# A Nanobody on the Strands and Loops of an S24/S26 Peptidase Domain

Target, a Peptidase S24/S26A/S26B/S26C domain-containing protein from Alphaproteobacteria: MIRIYKITGNSMYPEYCDKDYLLVFTLFKKQFIKNNQNIVFIHSRLGLIIKKIVSIDYLNKTFCVKGNNSQSISSEMLGIINFSQIKGVPLLHIKNNSN

Binder, the starting nanobody: EVQLVESGGGLVQPGGSLRLSCAASDYLFSYAAVGWYRQAPGKGREFVAAISSGGSTEYADSVKGRFTISRDNSKNTVYLQMNSLRAEDTAVYYCAAQFEDQLTGPYWGQGTQVTVSS

Predicted starting complex, target first:
């Protein structure tokens, strides 16, 4: 299944910009997630967000994430994320010319 | 999830002032961009002002010089100071908060009524 999302904010800048669109693949094998991959997940406090994976614990099925710049919420504040919170992986990035 | 509560609306005469508040329930609110939007009866919701997590501000042309947006992260609150109010400022005012890279949203408050009438 593919879903389309509009990106808001700039914590993934320059990779993803405010008002860009993102196609997300929602059906995938979670054992194939990798460090430095962008992942879409539901954060318990922040809702549905996209962040970059920095570490993975395959045994406990958890991972940690970060943003791409100094103004992003830190990995420590984002906490440890369970594989069950994953909603998909980005497939296609559609840039908005008015960015 | 984050909940937003607007307050400070009311009835005021033209030329008067009001200060709106948008308070949040989550300490991560300081990482959100926050905006004020308004909707007059029979019209669409329009942008009024925004403040980034880093403190940068933006205003609609119709309110520049009269409205000031600010934030106090120690209180998880964003303010809209509205001066020199005019009848066309009459609307329900909504705050909206969006965390960086949030794919669904923003989070919206319930709105507060501002009425400018002589």
């Amino acid at each position: 299944m593919i879903r389309i999302y509009k990106i808001t904010g700039n914590s993934m800048y320059p990779e993803y910009c405010d008002k860009d669109y993102l196609l997300v693949f929602t059906l995938f094998k979670k054992q194939f997630i990798k460090n430095n991959q962008n992942i879409v997940f539901i954060h318990s406090r922040l809702g549905l967000i996209i962040k970059k994976i920095v570490s993975i614990d395959y045994l406990n099925k958890t991972f940690c994430v970060k943003g791409n710049n100094s103004q992003s919420i830190s990995s420590e504040m984002l906490g440890i994320i369970n594989f069950s919170q994953i909603k998909g992986v980005p497939l296609l990035h559609i840039k908005n010319n008015s960015n | 999830e984050v909940q937003l509560v607007e307050s400070g609306g009311g009835l005021v005469q033209p030329g008067g002032s009001l200060r709106l508040s948008c308070a949040a329930s989550d300490y991560l609110f300081s990482y959100a961009a926050v905006g004020w939007y308004r909707q007059a009866p029979g019209k669409g919701r329009e942008f009024v002002a925004a403040i980034s997590s880093g403190g940068s501000t933006e205003y609609a042309d119709s309110v520049k010089g009269r409205f000031t947006i600010s934030r106090d992260n120690s209180k998880n609150t964003v303010y809209l100071q509205m001066n020199s109010l005019r009848a066309e400022d009459t609307a329900v005012y909504y705050c909206a908060a969006q965390f960086e890279d949030q794919l669904t949203g923003p989070y919206w408050g319930q709105g507060t009524q501002v009425t400018v009438s002589s």

Both chains are numbered sequentially from the first residue shown, so the nanobody numbers do not follow an antibody scheme. The target sequence may be one domain of a longer protein.

## The site

The target offers a mixed surface. Its strands present nonpolar side chains, among them I7, V40, L46, L48, I49 and I50, with the basic residues R45 and K51 close by. Around them lie a loop running from G9 to Y13, a second loop containing N68, Q71, S72 and I73, and M77 on a helix. The starting nanobody meets this surface with two of its loops, CDR1 and CDR3.

The structures are computed, and so is every effect on binding reported here: each comes from scoring a modelled interface, not from an experiment. Each mutant is compared with the parent, the best design so far, and replaces it only if its predicted binding is stronger.

## CDR3 over the strands

The first mutant carries Q98Y and L103W, and its predicted binding is weaker than the parent's. In the parent, Q98 hydrogen-bonds to target T8, while L103 nestles among I7, V40, L48, I49 and I50 and shares a backbone-backbone hydrogen bond with L48. The mutant has no reliable modelled placement, so its own contacts cannot be read. Tryptophan may simply be too large for the space leucine fills. The parent stays.

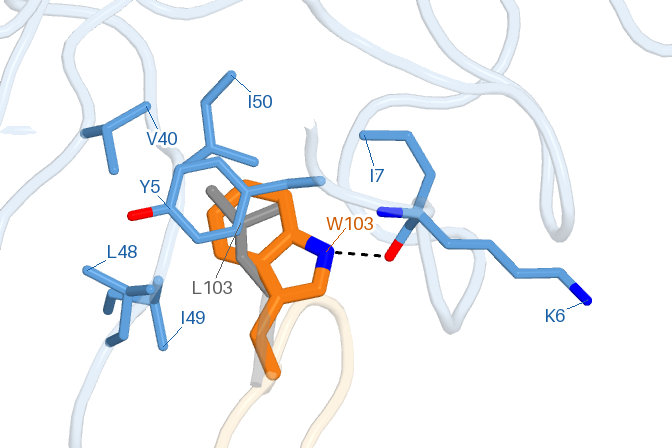
The change L103W near target residues I7, V40, L48, I49 and I50, with the old side chain gray, the new one orange and the target's residues blue. Here and below, any dashes link polar atoms that lie close in one sampled model; the text follows the consensus of the predictions, so the two can differ.

The next mutant combines E100N and D101M. Predicted binding is again weaker, and the parent is kept. E100 only grazes S11, K51 and S72, but D101 does more: it forms a salt bridge with K51, lies against M12 and I50, and joins I50 through a backbone-backbone hydrogen bond. The model gives no dependable position for the mutant. Both changes remove a negative charge near the basic K51, which is a likely reason for the loss.

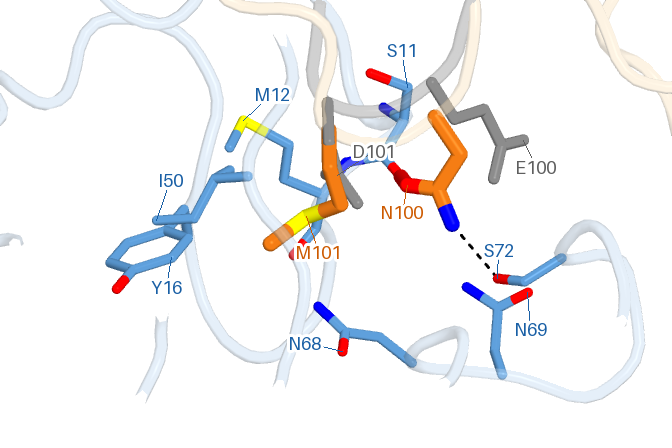
The changes E100N and D101M near target residues S11, M12, I50, N68 and S72.

## CDR1 and CDR3 side by side

L28I, Y31N and Y107N come together in the following mutant, which has weaker predicted binding and is set aside. In CDR1, L28 rests on R45 and L46, and Y31 covers S72, I73 and M77. In CDR3, Y107 hydrogen-bonds to the backbone of L46. None of the replacements can be placed with confidence. Asparagine is small and polar, so at position 31 it probably covers I73 and M77 poorly, though the three changes cannot be separated.

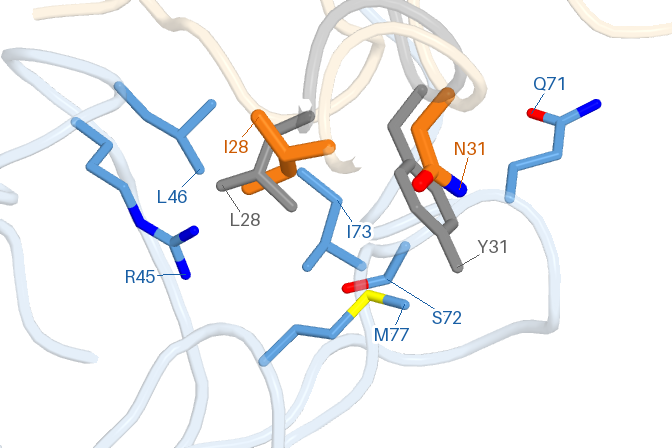
The changes L28I and Y31N near target residues R45, L46, S72, I73 and M77.

Q98L and L103S make up the next mutant. It too is predicted to bind more weakly, so the parent does not change. The parent's Q98 bonds to T8, and L103 occupies its nonpolar surroundings on the strands. No trustworthy arrangement emerges for the mutant. Serine is smaller and more polar than leucine, a plausible mismatch with I7, L48, I49 and I50.

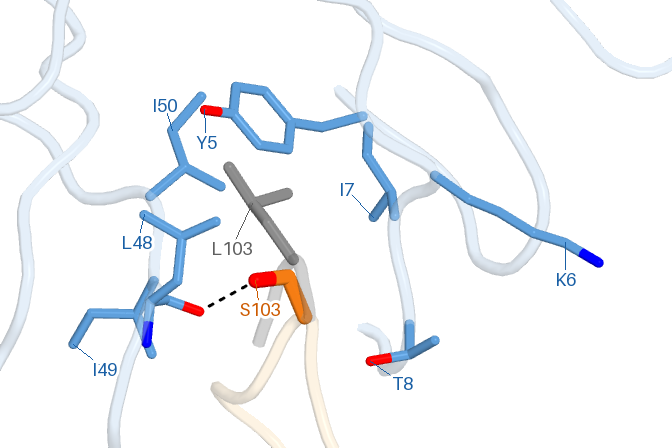
The change L103S near target residues I7, T8, L48, I49 and I50.

Another mutant joins L28A, E100T and L103R, and its predicted binding is weaker; the parent remains. The changes affect L28 beside R45 and L46, E100 at the edge of S11, K51 and S72, and L103 among the strand residues. The mutant's pose is too uncertain to show what replaces these contacts. A charged arginine is an unlikely match for the nonpolar surface that L103 meets.

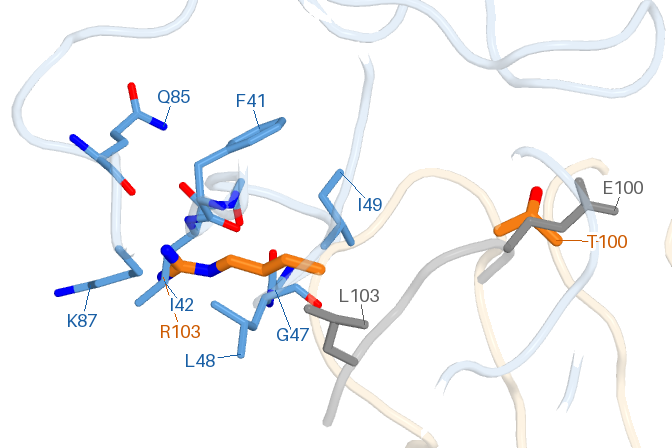
The changes E100T and L103R, laid onto the earlier design's pose, near target residues F41, I42, H43, L48 and I49.

Y27W, L103S and Y107R are tested together next. The predicted binding is weaker than the parent's, and none of the three is carried forward. Y27 sits against R45 and M77, L103 against the strands, and Y107 bonds to the backbone of L46. Once more the model cannot settle the mutant on the target. L103S recurs here in different company, again with a weaker prediction, which fits the idea that a small polar side chain suits this spot badly.

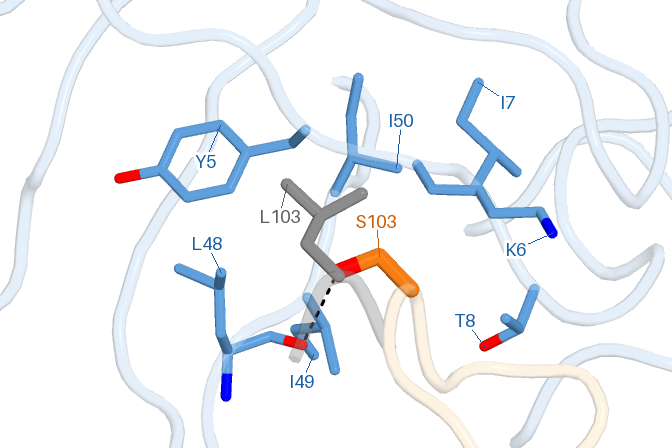
The change L103S, from the mutant that also carries Y27W and Y107R, near target residues I7, T8, L48, I49 and I50.

## The CDR3 stretch from F99 to Y107

In the next mutant the changes are E100R and Y107S. Predicted binding is weaker, and the parent stands. E100 lies at the margin of S11, K51 and S72, while Y107 holds its hydrogen bond to the backbone of L46. The mutant's contacts are unresolved. Arginine at position 100 places a positive charge near the positive K51, so repulsion is one likely contributor.

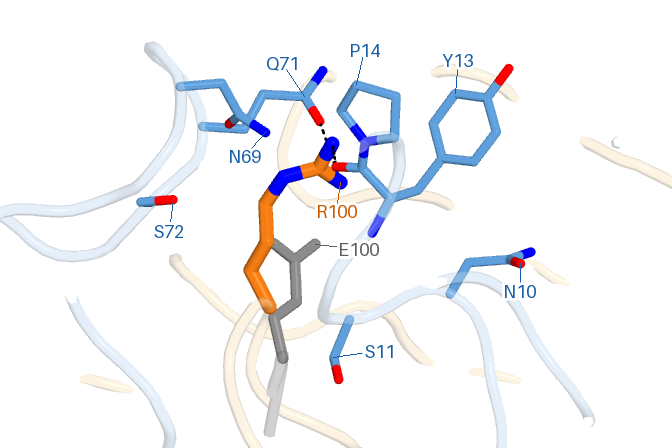
The change E100R near target residues N10, S11, Y13, Q71 and S72.

Y31M, Q102Y and L103Y form the following mutant, whose predicted binding is weaker, leaving the parent in place. Y31 covers S72, I73 and M77; Q102 lies against I49; L103 fills its place on the strands. No firm pose is available for the replacements. Tyrosine is bulkier than leucine and carries a polar hydroxyl, either of which could count against it at position 103.

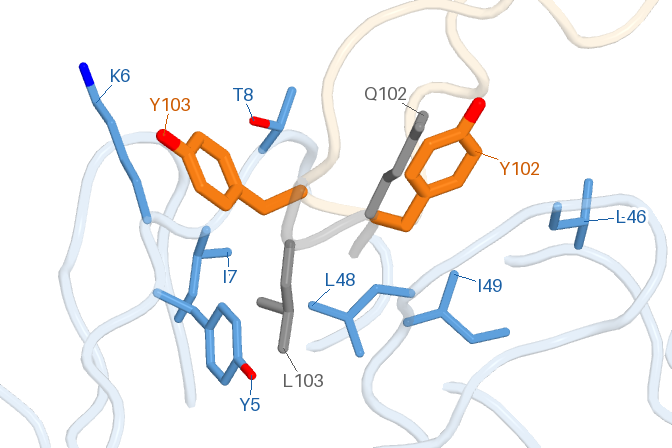
The changes Q102Y and L103Y near target residues I7, T8, L46, L48 and I49.

F99L and L103V are the next pair, and they give weaker predicted binding; the parent is retained. F99 rests on L46, and L103 has its nonpolar contacts and its backbone link to L48. The mutant cannot be positioned reliably. Both new side chains are nonpolar but smaller, so reduced coverage is a reasonable guess.

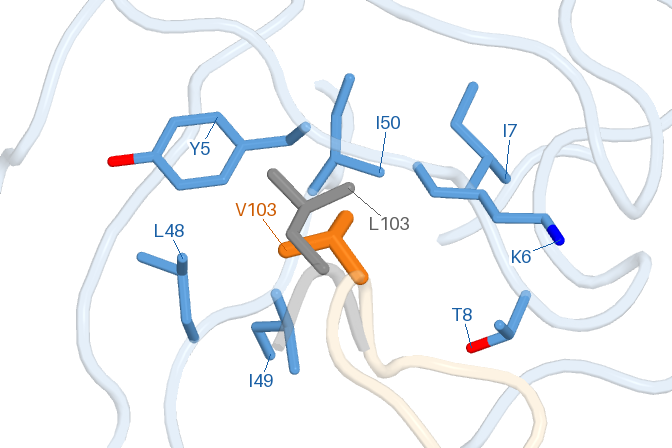
The change L103V near target residues I7, T8, L48, I49 and I50.

F99W and Y107L follow, and predicted binding is about the same, so the parent is not replaced. W99 keeps the contact with L46 and adds a hydrogen bond from its backbone to S11. L107 loses the parent's bond to the L46 backbone and has no lasting contact of its own. Elsewhere, L28 reaches I73, and E100 gains a salt bridge with K51 and a hydrogen bond to the backbone of N68. These gains may offset the loss at position 107.

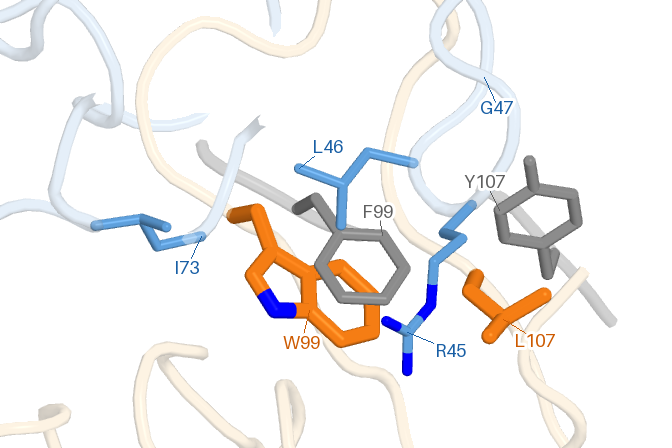
The changes F99W and Y107L near target residues R45, L46, G47 and I73.

## Position 31 and its surroundings

The mutant with Y31F and Q98R has stronger predicted binding and becomes the parent, so both changes are carried forward. F31 keeps Y31's contacts with S72, I73 and M77 and adds Q71. R98 keeps the hydrogen bond to T8 and also lies against T8 and M12. E100, itself unchanged, now forms a salt bridge with K51. Losing the tyrosine hydroxyl may suit the nonpolar I73 and M77, but the two changes arrive together and the credit cannot be divided.

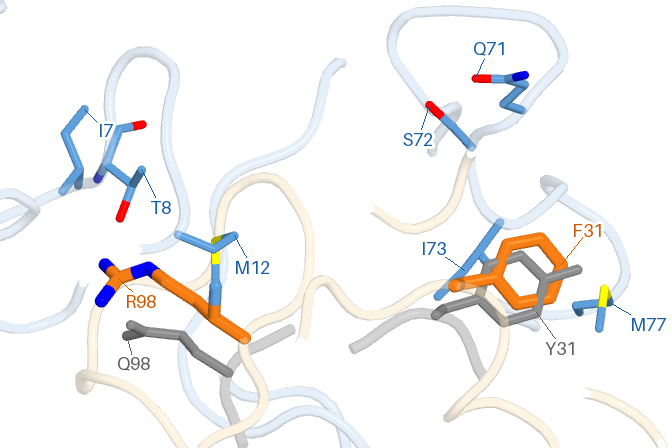
The changes Y31F and Q98R near target residues T8, M12, Q71, S72, I73 and M77.

From this parent, the next mutant takes F31R, F99W and E100N. Its predicted binding is weaker, and the parent is unchanged. R31 keeps I73 and M77 but loses Q71 and S72. W99 holds L46 and adds I73. E100 gives up its salt bridge with K51 and its hydrogen bonds to N68 and S72, and N100 touches only N10. New contacts from D26 to R45, D101 to K51 and Q102 to the L46 backbone do not make up the difference. The lost charge pairing with K51 is a probable factor.

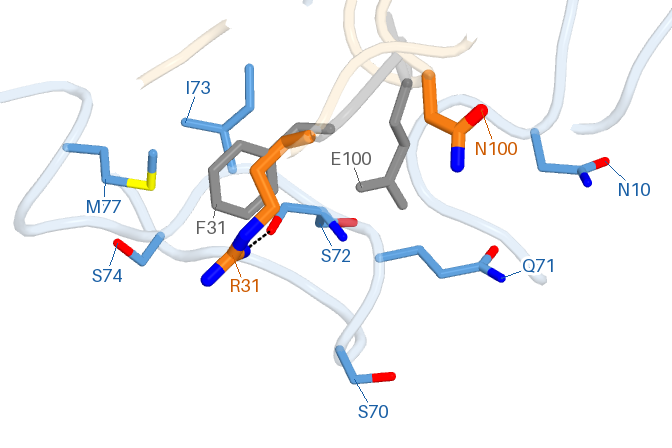
The changes F31R and E100N near target residues N10, Q71, S72, I73 and M77.

L28I, F31W and R98I come next, and predicted binding is far weaker; the parent stays. In the parent, L28 spans R45, L46, I73 and M77, F31 covers Q71 through M77, and R98 bonds to T8. The mutant yields no credible pose. Isoleucine cannot supply the polar side chain that R98 offers T8, but the size of the drop cannot be assigned to any one change.

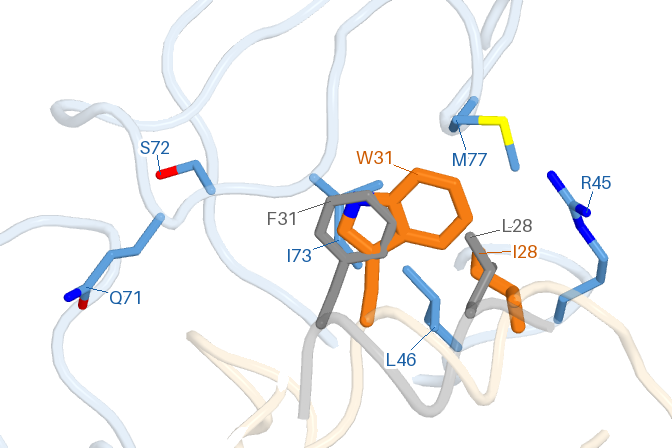
The changes L28I and F31W near target residues R45, L46, Q71, S72, I73 and M77.

## The strand edge at L46 and L48

T104R and Y107F make the next mutant. Predicted binding is stronger, and the parent now includes both. R104 stays against L48, as T104 did. F107 exchanges the hydrogen bond to the L46 backbone for direct contact with L46, a sensible match of two nonpolar side chains. Around them, E1 meets G47, V2 forms a backbone-backbone hydrogen bond with R45, and A50 reaches M12. The separate contributions remain unknown.

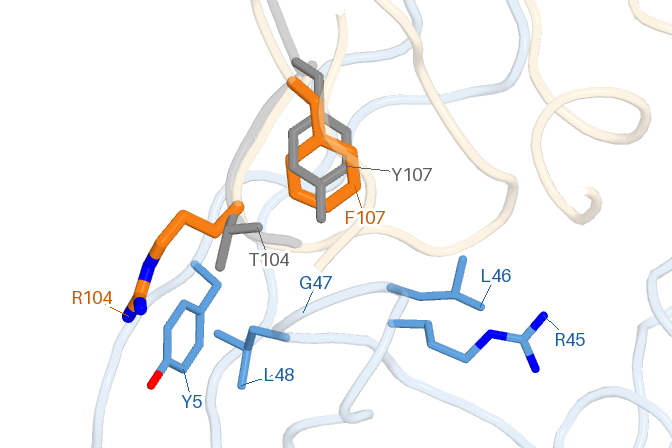
The changes T104R and Y107F near target residues R45, L46, G47 and L48.

## R45 and the loop from T8 to Y13

The following mutant has D26W, S56I and R98T, with far weaker predicted binding, and the parent is kept. D26 forms a salt bridge with R45; W26 instead lies over R45, L46 and I73. Position 56, in CDR2, has no lasting target contact before or after. T98 sits against T8 and G9, where R98 made only slight contact. Y27 loses M77, and L28 loses R45 and L46. Removing the negative partner of R45 probably hurts, although D26W is not tested alone.

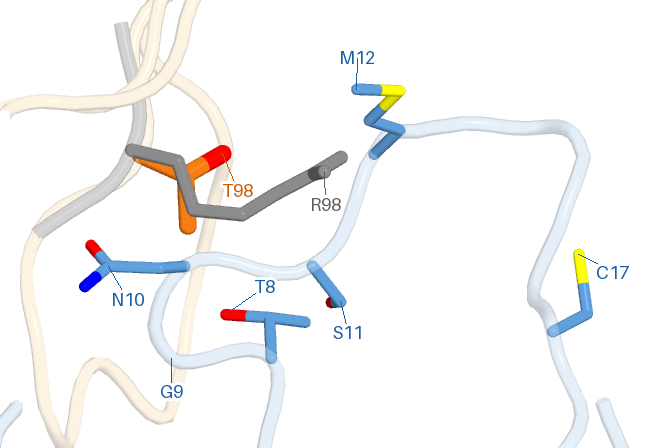
The change R98T near target residues T8, G9, N10, S11 and M12.

Y27F, A33I and F99Y are combined next, and predicted binding is weaker, so the parent continues. F27 keeps M77 and adds R45. I33 gains firmer contact with N10 and M12, which A33 only brushes. Y99 keeps L46 but loses I73. Since contacts are gained as well as lost, they do not clearly explain this result.

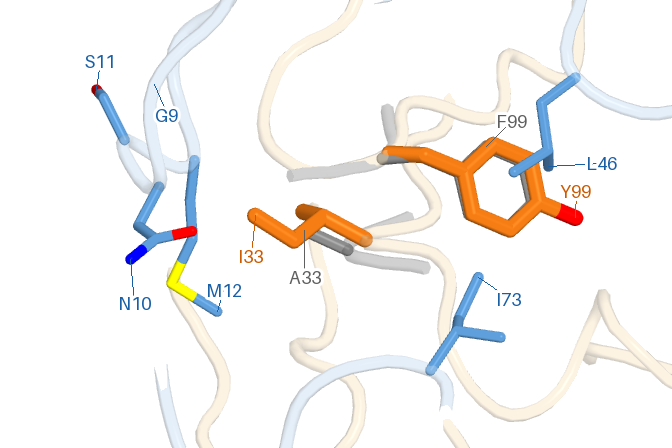
The changes A33I and F99Y near target residues N10, M12, L46 and I73.

G35E, R98N and Q102V make up the next mutant, whose predicted binding is stronger; all three join the parent. E35 and N98 touch the target only lightly, near the loop from G9 to Y13. V102 settles against I49, and its backbone hydrogen-bonds to N10. L103 gains a backbone-backbone hydrogen bond with T8 and contact with Y16, and E100 reaches Y13. Contacts from E1 to G47, F47 to Y13 and F99 to I73 disappear. Valine's nonpolar side chain plausibly suits I49 better than glutamine's, but the changes are not separated.

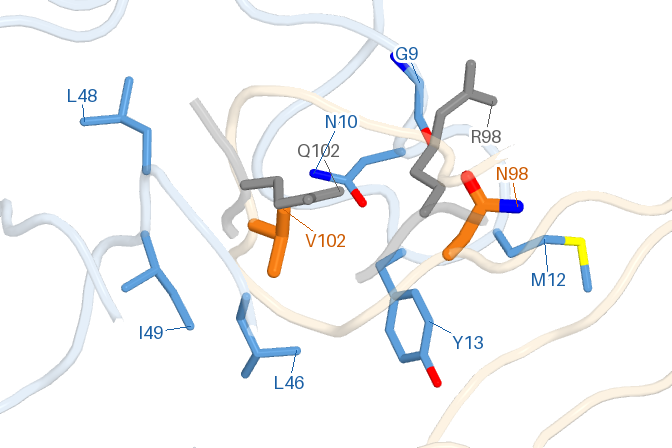
The changes R98N and Q102V near target residues G9, N10, M12, Y13 and I49.

## The whole interface

This last mutant is the best design overall, with far stronger predicted binding than the starting nanobody. It carries Y31F, G35E, Q98N, Q102V, T104R and Y107F.

Final nanobody: EVQLVESGGGLVQPGGSLRLSCAASDYLFSFAAVEWYRQAPGKGREFVAAISSGGSTEYADSVKGRFTISRDNSKNTVYLQMNSLRAEDTAVYYCAANFEDVLRGPFWGQGTQVTVSS

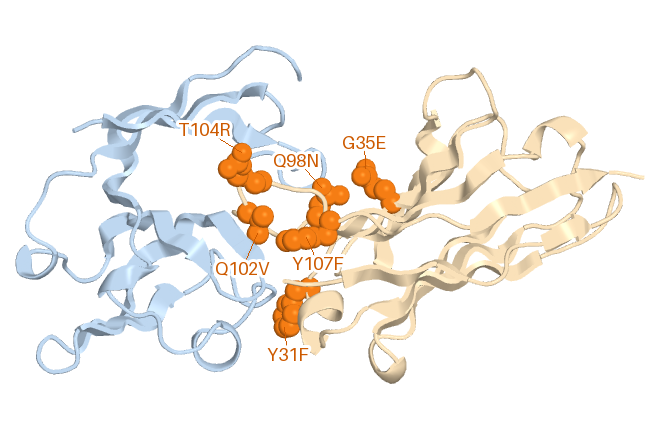
The whole final complex, with the target pale blue, the binder pale orange and the side chains that differ from the start shown as orange spheres.

## What this target wants from a binder

The predictions favor a CDR3 that lays nonpolar side chains along the strands. L103 is its center, touching I7, Y16, L48, I49 and I50 in the final model. Tryptophan, serine, arginine, tyrosine and valine there all accompany weaker predictions, though always beside other changes. F99 and F107 both rest on L46. No replacement of F99 improves the prediction. At position 107, asparagine, arginine and serine appear in weaker mutants, leucine in a neutral one and phenylalanine in a stronger one, which points toward nonpolar side chains.

Negative charge is favored opposite the target's basic residues. E100 and D101 face K51, and D26 faces R45; every mutant that replaces one of these acids has weaker predicted binding, with other changes present each time.

In CDR1, the predictions favor leucine at position 28 and phenylalanine at 31, against I73 and M77. Being aromatic is not enough at 31, since tryptophan appears in a far weaker mutant, though with two other changes.

Position 98 is less settled. Arginine and asparagine appear in stronger mutants, while tyrosine, leucine, isoleucine and threonine appear in weaker ones. A polar side chain looks reasonable, but threonine shows that polarity alone is no guarantee. Valine at 102 is promising rather than proven, as are R104 and E35.

What the predictions advise against is polar or oversized side chains at 103, loss of the acids near K51 and R45, and polar replacements at 107. They also show that added contacts alone do not ensure stronger predicted binding.